The target was a contact-dependent growth inhibition system immunity protein from Dickeya zeae, or possibly one domain of it: MTTFRQLVGNFYKSKEAEQNSSLDMWFESVLDVPIDSLALKDLCRAIRQKVYVNQLIPRALSVLTEDPLAGEYYDGELVAALSTLDNDDLASSKEAFIKIKNIIDSIDVTELNEKMRIDITKIKLMIP

The starting binder was this nanobody: EVQLVESGGGLVQAGGSLRLSCVASGITSTSFAMAWYRQPPGNERDWVATIVSSKAFPADSVKGRFTVSRDNAKNTLYLQMNSLEPEDTATYYCWDYNRGIWGQGTLVTVSS

Predicted complex (target, then binder):
Amino acid sequence: MTTFRQLVGNFYKSKEAEQNSSLDMWFESVLDVPIDSLALKDLCRAIRQKVYVNQLIPRALSVLTEDPLAGEYYDGELVAALSTLDNDDLASSKEAFIKIKNIIDSIDVTELNEKMRIDITKIKLMIP
Amino acid sequence: EVQLVESGGGLVQAGGSLRLSCVASGITSTSFAMAWYRQPPGNERDWVATIVSSKAFPADSVKGRFTVSRDNAKNTLYLQMNSLEPEDTATYYCWDYNRGIWGQGTLVTVSS
């Protein structure tokens, strides 16, 4: 239901763009997509770019609940994206993020590569 | 703690220019979407301009006179104000859409 257009405001009009970066074109491609319907690659990109992160965390929790190693391009892509966040990015999504940490705490790391273990460790150390 | 700190306000004669800055402290970057608002004396806060990624969206009342921009390397949001009028007198605030925080404000007074 919630879209980035609803969050950014009615003023957003693509024809007023003077320069179209790859990021600008991507944002416009997802502007009217319900957050609950975002492709996993787009959810991960939005998190890495810190695009309305607090509104994305409930969707991330839902995805990780079904598959803790969720990713479109590789296993653990969503965990990797979340590991790039800072504590101040999560000010209004603390409860949901704590639930994410609980899911991540239950991941069996013995079969995971070093990159994924680092990402998991970063998330475990976050104190929103 | 994250704080937004505006600067660059002051007294300026009508027709003049000012550049306001908003520096985010306690974090490494400004958010994807940032805005300027202003509160004229005795009035509500009014939207002035928003920047989303690299795209600027000024309010109709300031279009052509004000330009919002940012420098990601300096973690700073700017508002360039040209052709200032007495009606632009206000406290100017920056707004972080992602974090839901306001700055402390910087006063702009435009004398006739």

Residues are numbered sequentially along each chain, not by an antibody scheme. However plausible they seem, all structures and binding effects described here were computed, not measured.

The site combined a hydrophobic surface with acidic patches. Target Val8, Phe11, Tyr12, Leu23, Phe27 and Val51 met binder Phe32 in CDR1, Trp47 in the framework, and Thr50, Val52 and Phe57 in CDR2. Also in CDR2, Ser53 and Ser54 hydrogen-bonded to target Asp24, while Lys55 paired with target Glu28. In CDR3, Tyr97 and Asn98 lay against target Tyr52, and Arg99 formed salt bridges with target Asp88 and Asp89.

The first design carried T50M/N98R. Binder Thr50 had rested on target Phe11, while binder Asn98 had hydrogen-bonded along the target loop from Tyr52 to Asn54. Predicted binding was greatly reduced, and the starting sequence was kept. No reliable binding geometry emerged, so the new contacts were unknown. Both replacements were longer, and either may have crowded its site.

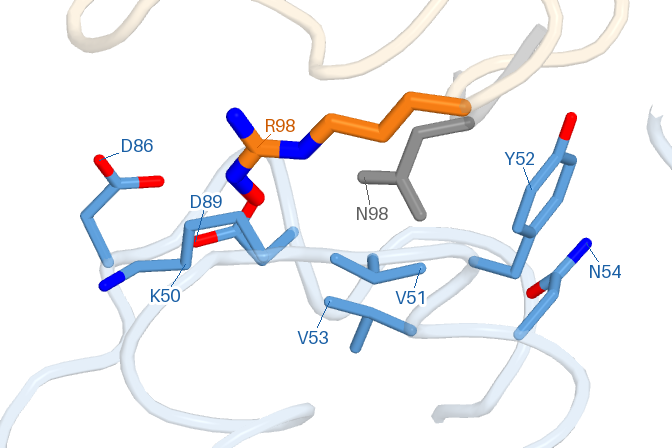
N98R is shown near target Lys50, Tyr52 and Asp89, with the old side chain gray, the new one orange and target residues blue. In every panel, a dashed line is a polar contact in that particular model; the text counts only contacts that most of the models share.

Next came F32L/N98S. Binder Phe32 had touched target Leu23, Phe27 and Val51, and binder Asn98 had bonded to the backbone of target Tyr52 and Val53. This design was far inferior by the score and could not be placed with confidence. The smaller side chains may have fallen short of their partners.

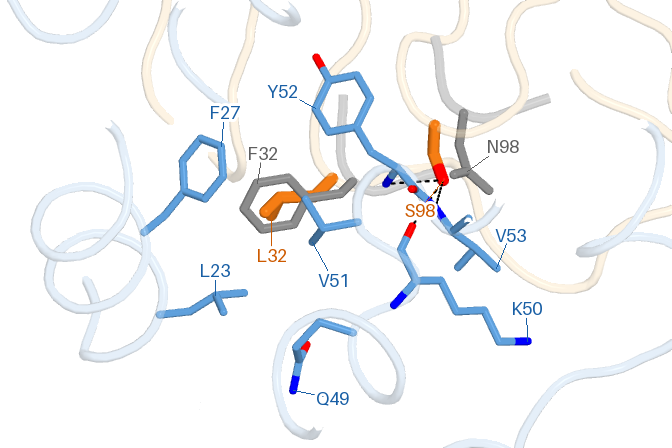
N98S and F32L appear with target Leu23, Phe27, Val51 and Tyr52.

V52I/N98Q added one carbon to each of two binder residues: Val52, which sat among target Val8, Tyr12 and Phe27, and Asn98, beside the target's Tyr52 loop. The pair outperformed the start in silico and became the best design so far. Ile52 kept the same neighbors and plausibly filled the space better. Gln98 still touched target Tyr52 but now bonded to the backbone of target Lys50. Both mutations preserved the original chemistry while adjusting its reach, and neither could be credited alone.

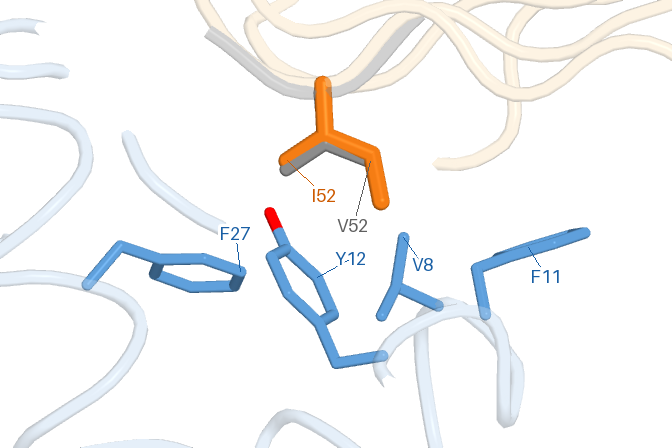
V52I is drawn among target Val8, Phe11, Tyr12 and Phe27.

On that background, S54Y/K55I replaced the serine that hydrogen-bonded to target Asp24 and the lysine that paired with target Glu28. The calculation strongly disfavored the result and gave no dependable complex. Removing neighboring polar links together may have left this acidic patch poorly matched.

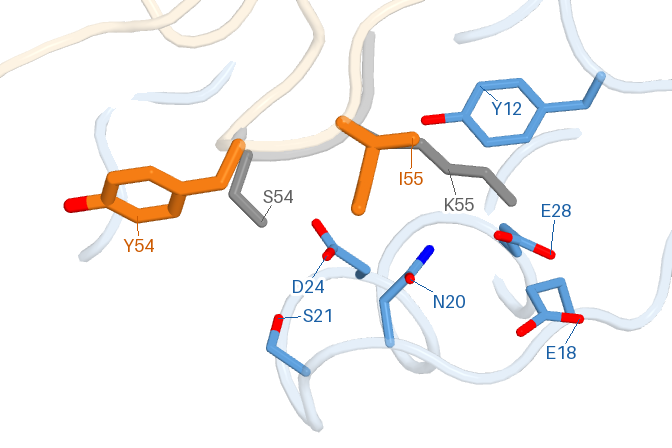
K55I and S54Y, laid onto the earlier design's pose, are shown near target Asn20, Asp24 and Glu28.

T28S/A33L altered CDR1, where Thr28 hydrogen-bonded to target Asp86 and Ala33 only grazed target Val8 and Tyr52. The mutations were predicted to be very damaging, and the binding geometry was uncertain. Since serine retains a hydroxyl, crowding by leucine was a reasonable but untested explanation. A lightly contacting alanine does not necessarily have room to grow.

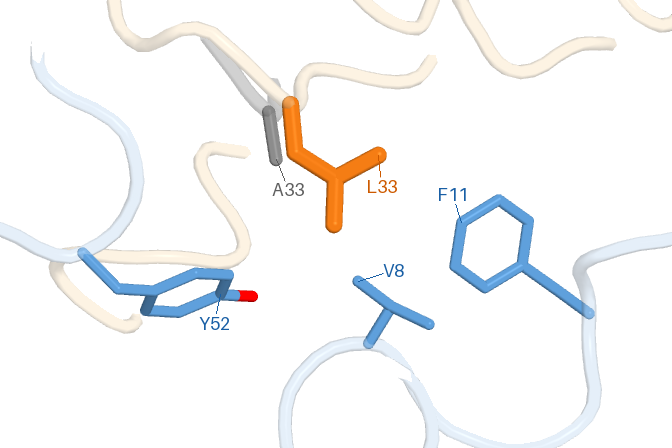
A33L is shown with target Val8, Phe11 and Tyr52.

S53L/Y97F removed two binder hydroxyls. Ser53 had bonded to target Asp24, and Tyr97 by this stage lay against target Phe11. Predicted binding was improved, and both mutations were carried forward. Leu53 nestled against target Leu23, Asp24 and Phe27, while Phe97 met target Val8. CDR1 also adjusted: Thr28 gained a hydrogen bond to target Asp88, Ser29 reached target Lys50, and Phe32 left target Leu23 and Phe27. Leucine thus appeared to take over that helical surface, and the pair's hydrophobic burial may have outweighed the lost bond.

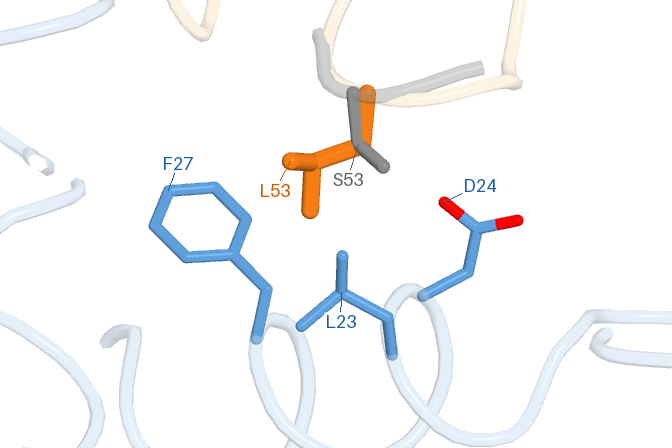
S53L appears beside target Leu23, Asp24 and Phe27.

The following design was S29T/F57E. Binder Ser29 had hydrogen-bonded to target Lys50, and binder Phe57 had leaned on target Phe11 and Tyr12. It underperformed badly in silico, with no trustworthy placement. The likelier cause was the exchange of a ring for a carboxylate, which is costly to bury against aromatic residues, although threonine could have contributed.

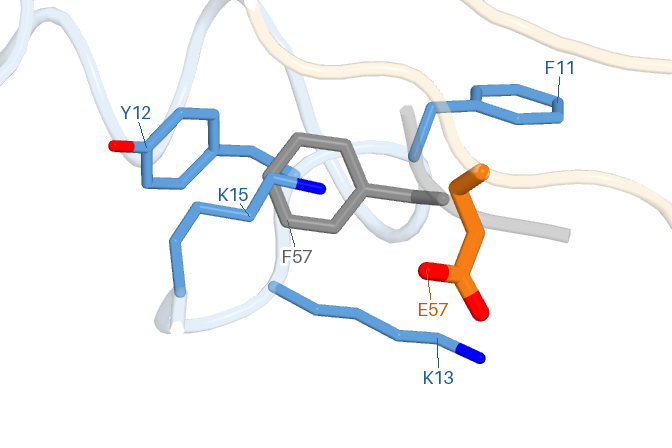
F57E is drawn with target Phe11, Tyr12, Lys13 and Lys15.

S54D/F57I changed binder Ser54, which held target Asp24 through both backbone and side chain, and binder Phe57, the partner of target Phe11 and Tyr12. The design was inferior by the score. Asp54 kept the backbone bond and gained a bond to target Ser21, but brought its negative charge close to target Asp24. Ile57 touched only target Tyr12. Charge repulsion and reduced coverage of the aromatic pair were both plausible costs.

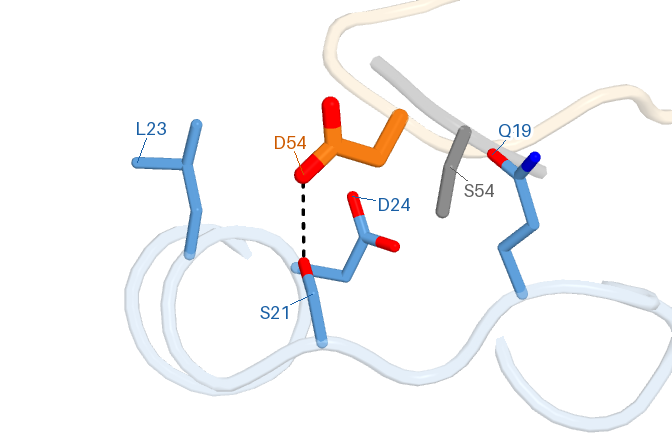
S54D is shown near target Ser21 and Asp24.

In F32Y/Q98D, the outgoing phenylalanine had contacted target Val8, Val51 and Tyr52, and the glutamine had bonded to the backbone of target Tyr52. Predicted binding fell sharply, and no convincing complex was found. Tyrosine may have put a hydroxyl in nonpolar surroundings, while aspartate's side chain could not donate a hydrogen bond as an amide does.

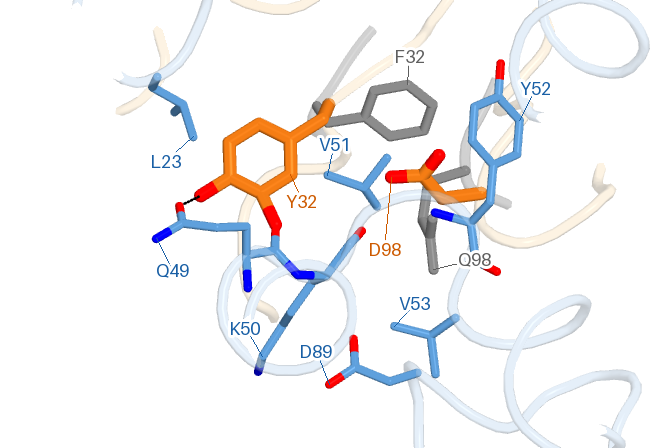
F32Y and Q98D appear with target Lys50, Val51 and Tyr52.

K55I/P58L returned to CDR2. Binder Lys55 had touched target Tyr12, Asn20 and Asp24 and formed a salt bridge with target Glu28, whereas binder Pro58 had no persistent partner. The calculation favored this design, making it the best so far. Ile55 lay against target Asn20 and Asp24 without the salt bridge, and Leu58 made no lasting contact, so the contacts did not explain the gain. The salt bridge was evidently dispensable here, which cast suspicion on S54Y in the earlier S54Y/K55I design, though the backgrounds differed.

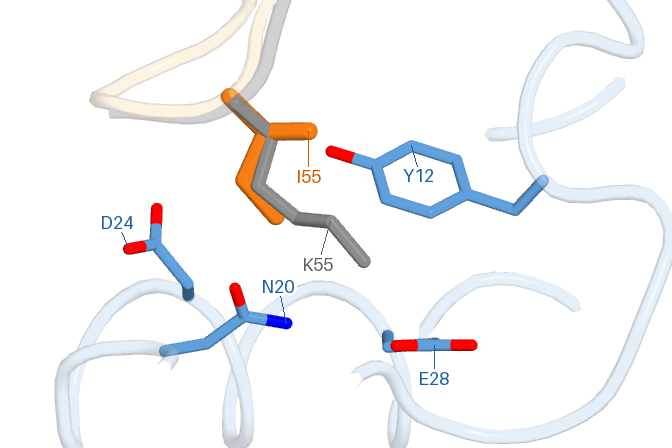
K55I is shown with target Tyr12, Asn20, Asp24 and Glu28.

F32P/F97N then replaced two binder rings: Phe32, against target Val51 and Tyr52, and Phe97, against target Val8 and Phe11. The combination was predicted to be highly damaging. The binder shifted, with Pro32 meeting target Lys50 and Asn97 meeting target Tyr52, while binder Thr28 lost contacts with target Asp86 and Asp88. The rings had probably helped to seat the whole interface, and proline may also have distorted CDR1.

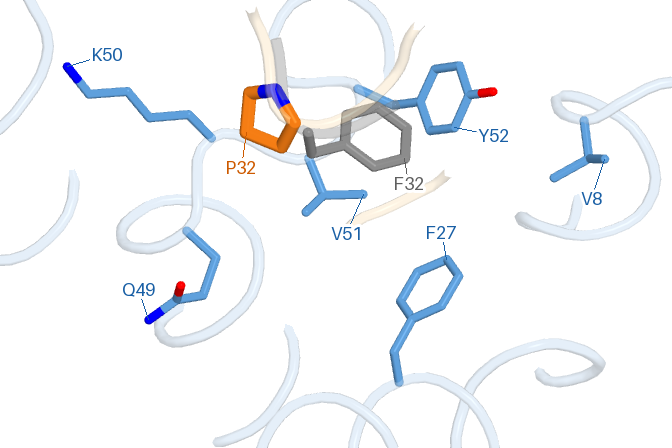
F32P is drawn near target Lys50, Val51 and Tyr52.

L53Y/R99Y put tyrosines in place of binder Leu53, which covered target Leu23, Asp24 and Phe27, and binder Arg99, which paired with target Asp88. Predicted binding was reduced. Tyr53 stayed against target Leu23 and Phe27 and added a hydrogen bond to target Gln49. Tyr99 found no stable partner, however, and binder Thr28 lost its bonds to target Asp88. The weakened hold on that aspartate may have cost more than the new bond supplied.

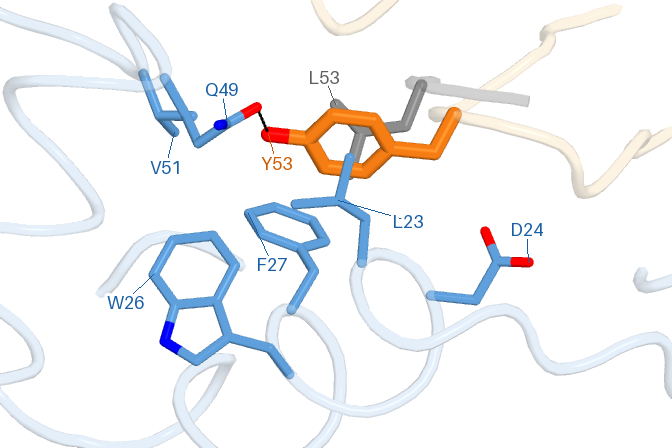
L53Y appears with target Leu23, Phe27 and Gln49.

T28I/F57Y removed a hydroxyl at one binder position and added one at another. Thr28 had touched target Asp86 and bonded to target Asp88, while Phe57 had covered target Phe11 and Tyr12. By the score, the design was much inferior. Ile28 merely brushed target Asp88, the salt bridge from binder Arg99 disappeared, and Tyr57 contacted target Lys15 instead of the rings. Each mutation seemed to mismatch the polarity of its site.

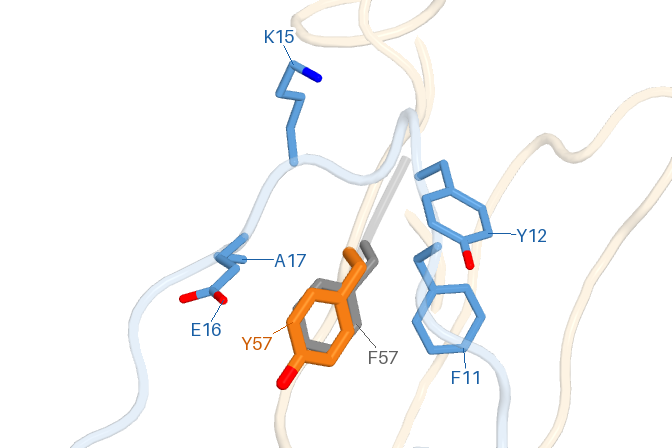
F57Y is shown beside target Phe11, Tyr12 and Lys15.

S29E/Q98E introduced two acids. Binder Ser29 had bonded to target Lys50, and binder Gln98 to the backbone of target Lys50 and Tyr52. The design was heavily disfavored by the calculation, and its contacts could not be assigned. Despite the nearby lysine, glutamate was probably a poor substitute: it lacks glutamine's hydrogen-bond donor, and the target's acidic patch around Asp88 may have repelled the added charge.

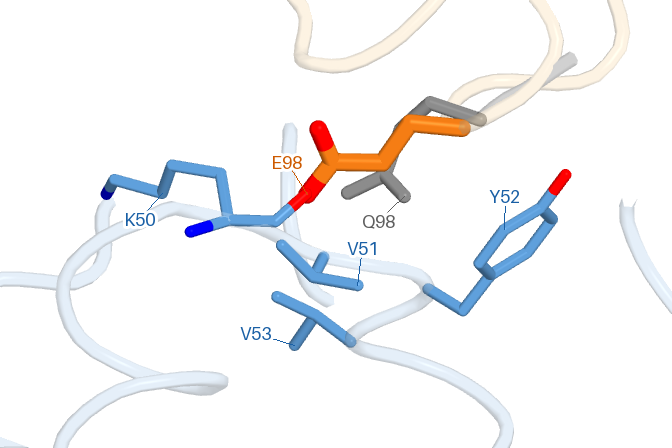
Q98E is drawn along target Lys50, Val51, Tyr52 and Val53.

With S54R/F97P, the binder gave up the serine bonded to target Asp24 and the ring resting on target Val8 and Phe11. It underperformed by a wide margin in silico and had no well-defined placement. Arginine may have been too large for the serine's position despite its complementary charge, and proline could have both uncovered the hydrophobic surface and bent CDR3.

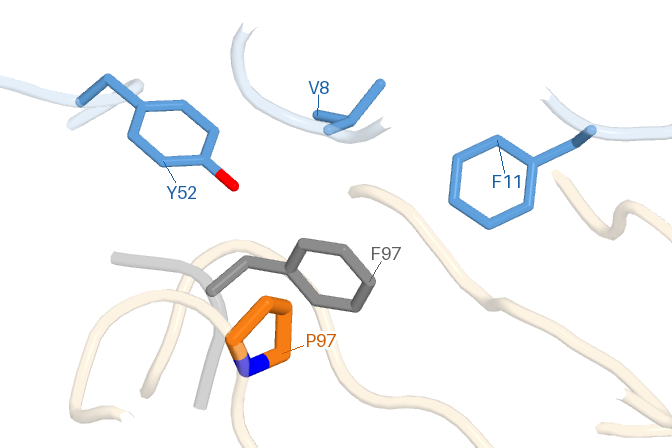
F97P appears with target Val8, Phe11 and Tyr52.

I27F/F32Y changed binder Ile27, in only glancing contact with target Asp88, and binder Phe32, next to target Val51 and Tyr52. Predicted binding dropped steeply, leaving no reliable structure to inspect. This repeat of the result with F32Y suggested that its hydroxyl was unwelcome, although it had a companion mutation each time.

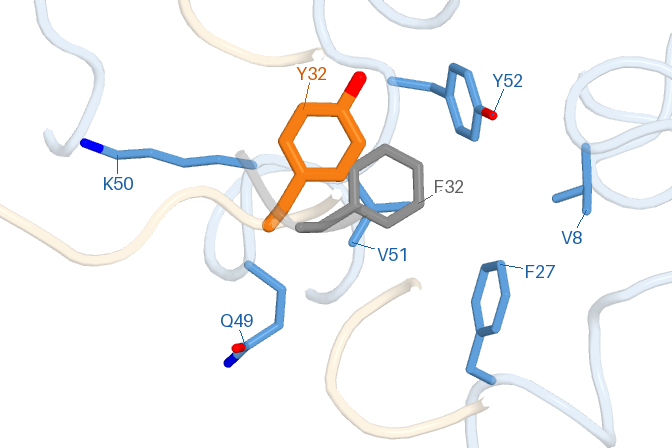
F32Y is shown near target Val8, Phe27, Val51 and Tyr52.

I55E/R99G replaced binder Ile55, against target Asn20 and Asp24, and binder Arg99, the salt-bridge partner of target Asp88. The calculation strongly disfavored the pair. Glu55 kept the same neighbors but set a negative charge beside target Asp24, and Gly99 made no consistent contact. Electrostatic matching had probably worsened at both acidic patches.

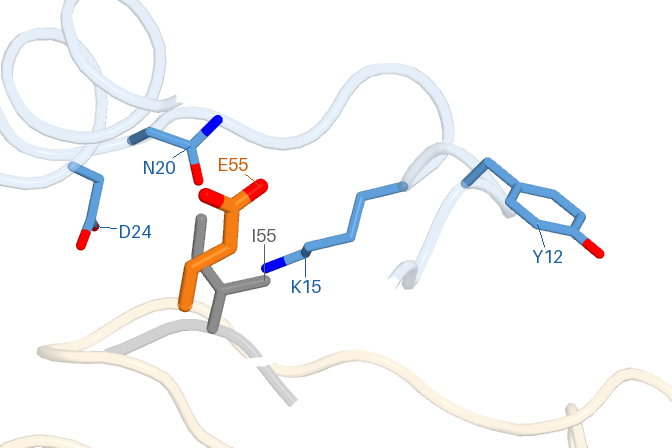
I55E is drawn with target Tyr12, Asn20 and Asp24.

F32M/L53W exchanged hydrophobic side chains at binder Phe32, on target Val51 and Tyr52, and binder Leu53, on target Leu23, Asp24 and Phe27. The design was predicted to be severely damaging, and its orientation on the target was unresolved. Shape may have mattered, since methionine lacks a flat ring and tryptophan is much bulkier than leucine.

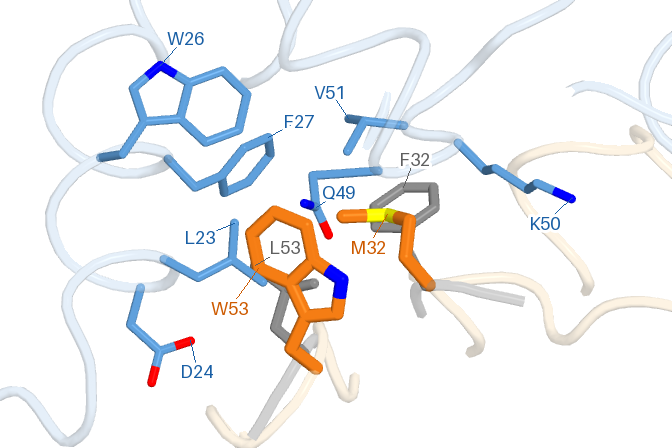
L53W and F32M appear with target Leu23, Asp24, Phe27 and Val51.

T50S/L53W combined the same replacement of binder Leu53, on the target's Leu23 helix, with a trimming of binder Thr50, which touched target Phe11. Predicted binding was greatly reduced, again without a credible complex. Because binder Phe32 was intact this time, an oversized tryptophan became a likelier explanation, though the lost threonine methyl could also have mattered.

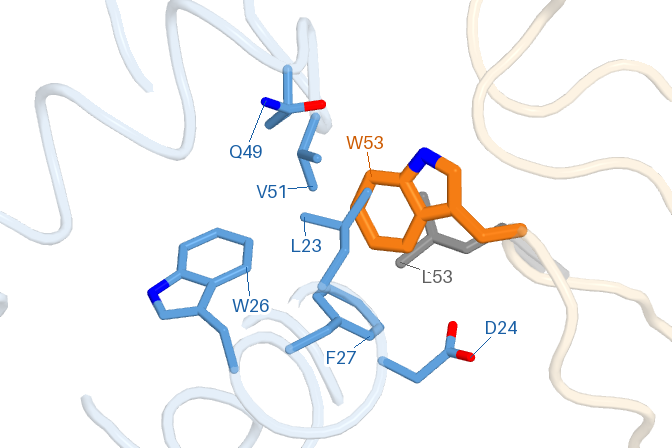
L53W is shown beside target Leu23, Asp24, Trp26 and Phe27.

The best design overall carried V52I/S53L/K55I/P58L/Y97F/N98Q. It was far superior to the start by the score, and its interface was predicted with confidence.

Its sequence was: EVQLVESGGGLVQAGGSLRLSCVASGITSTSFAMAWYRQPPGNERDWVATIILSIAFLADSVKGRFTVSRDNAKNTLYLQMNSLEPEDTATYYCWDFQRGIWGQGTLVTVSS

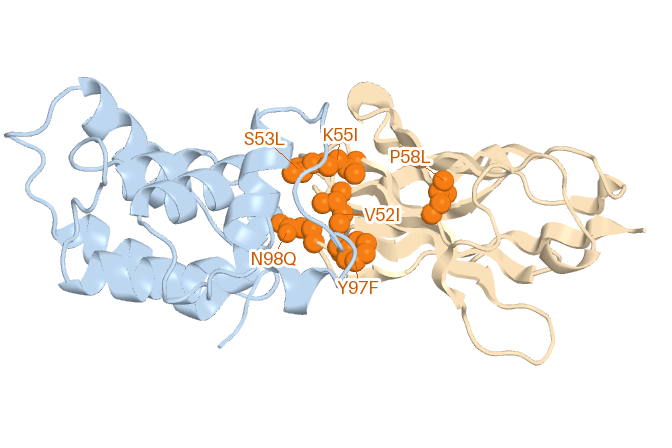
The whole final complex is shown with the target pale blue, the binder pale orange and the side chains that differ from the start as orange spheres.

Against this target, the predictions favored a hydrophobic center with closely fitted side chains. Binder Ile52 contacted target Val8, Phe11, Tyr12 and Phe27, and binder Leu53 covered target Leu23 and Phe27. Phenylalanine suited binder position 32 against target Val51 and Tyr52, position 57 against target Phe11 and Tyr12, and position 97 against target Val8 and Phe11. Binder Trp47 and Thr50 also bordered target Phe11, and isoleucine served at binder position 55 without a salt bridge.

Around that center, the predictions favored specific polar partners. Small hydroxyl residues at binder positions 28, 29 and 54 bonded to target Asp88, Lys50 and Asp24, respectively. A neutral amide at binder position 98 engaged the backbone of target Lys50 and Tyr52, and binder Arg99 paired with target Asp88.

The calculation disfavored designs that added acids near the target's aspartates, replaced any of those phenylalanines, removed binder Arg99, or put bulky residues at binder positions 33 and 54 or tryptophan at 53. Because mutations always came in pairs, these preferences for individual positions remain inferences.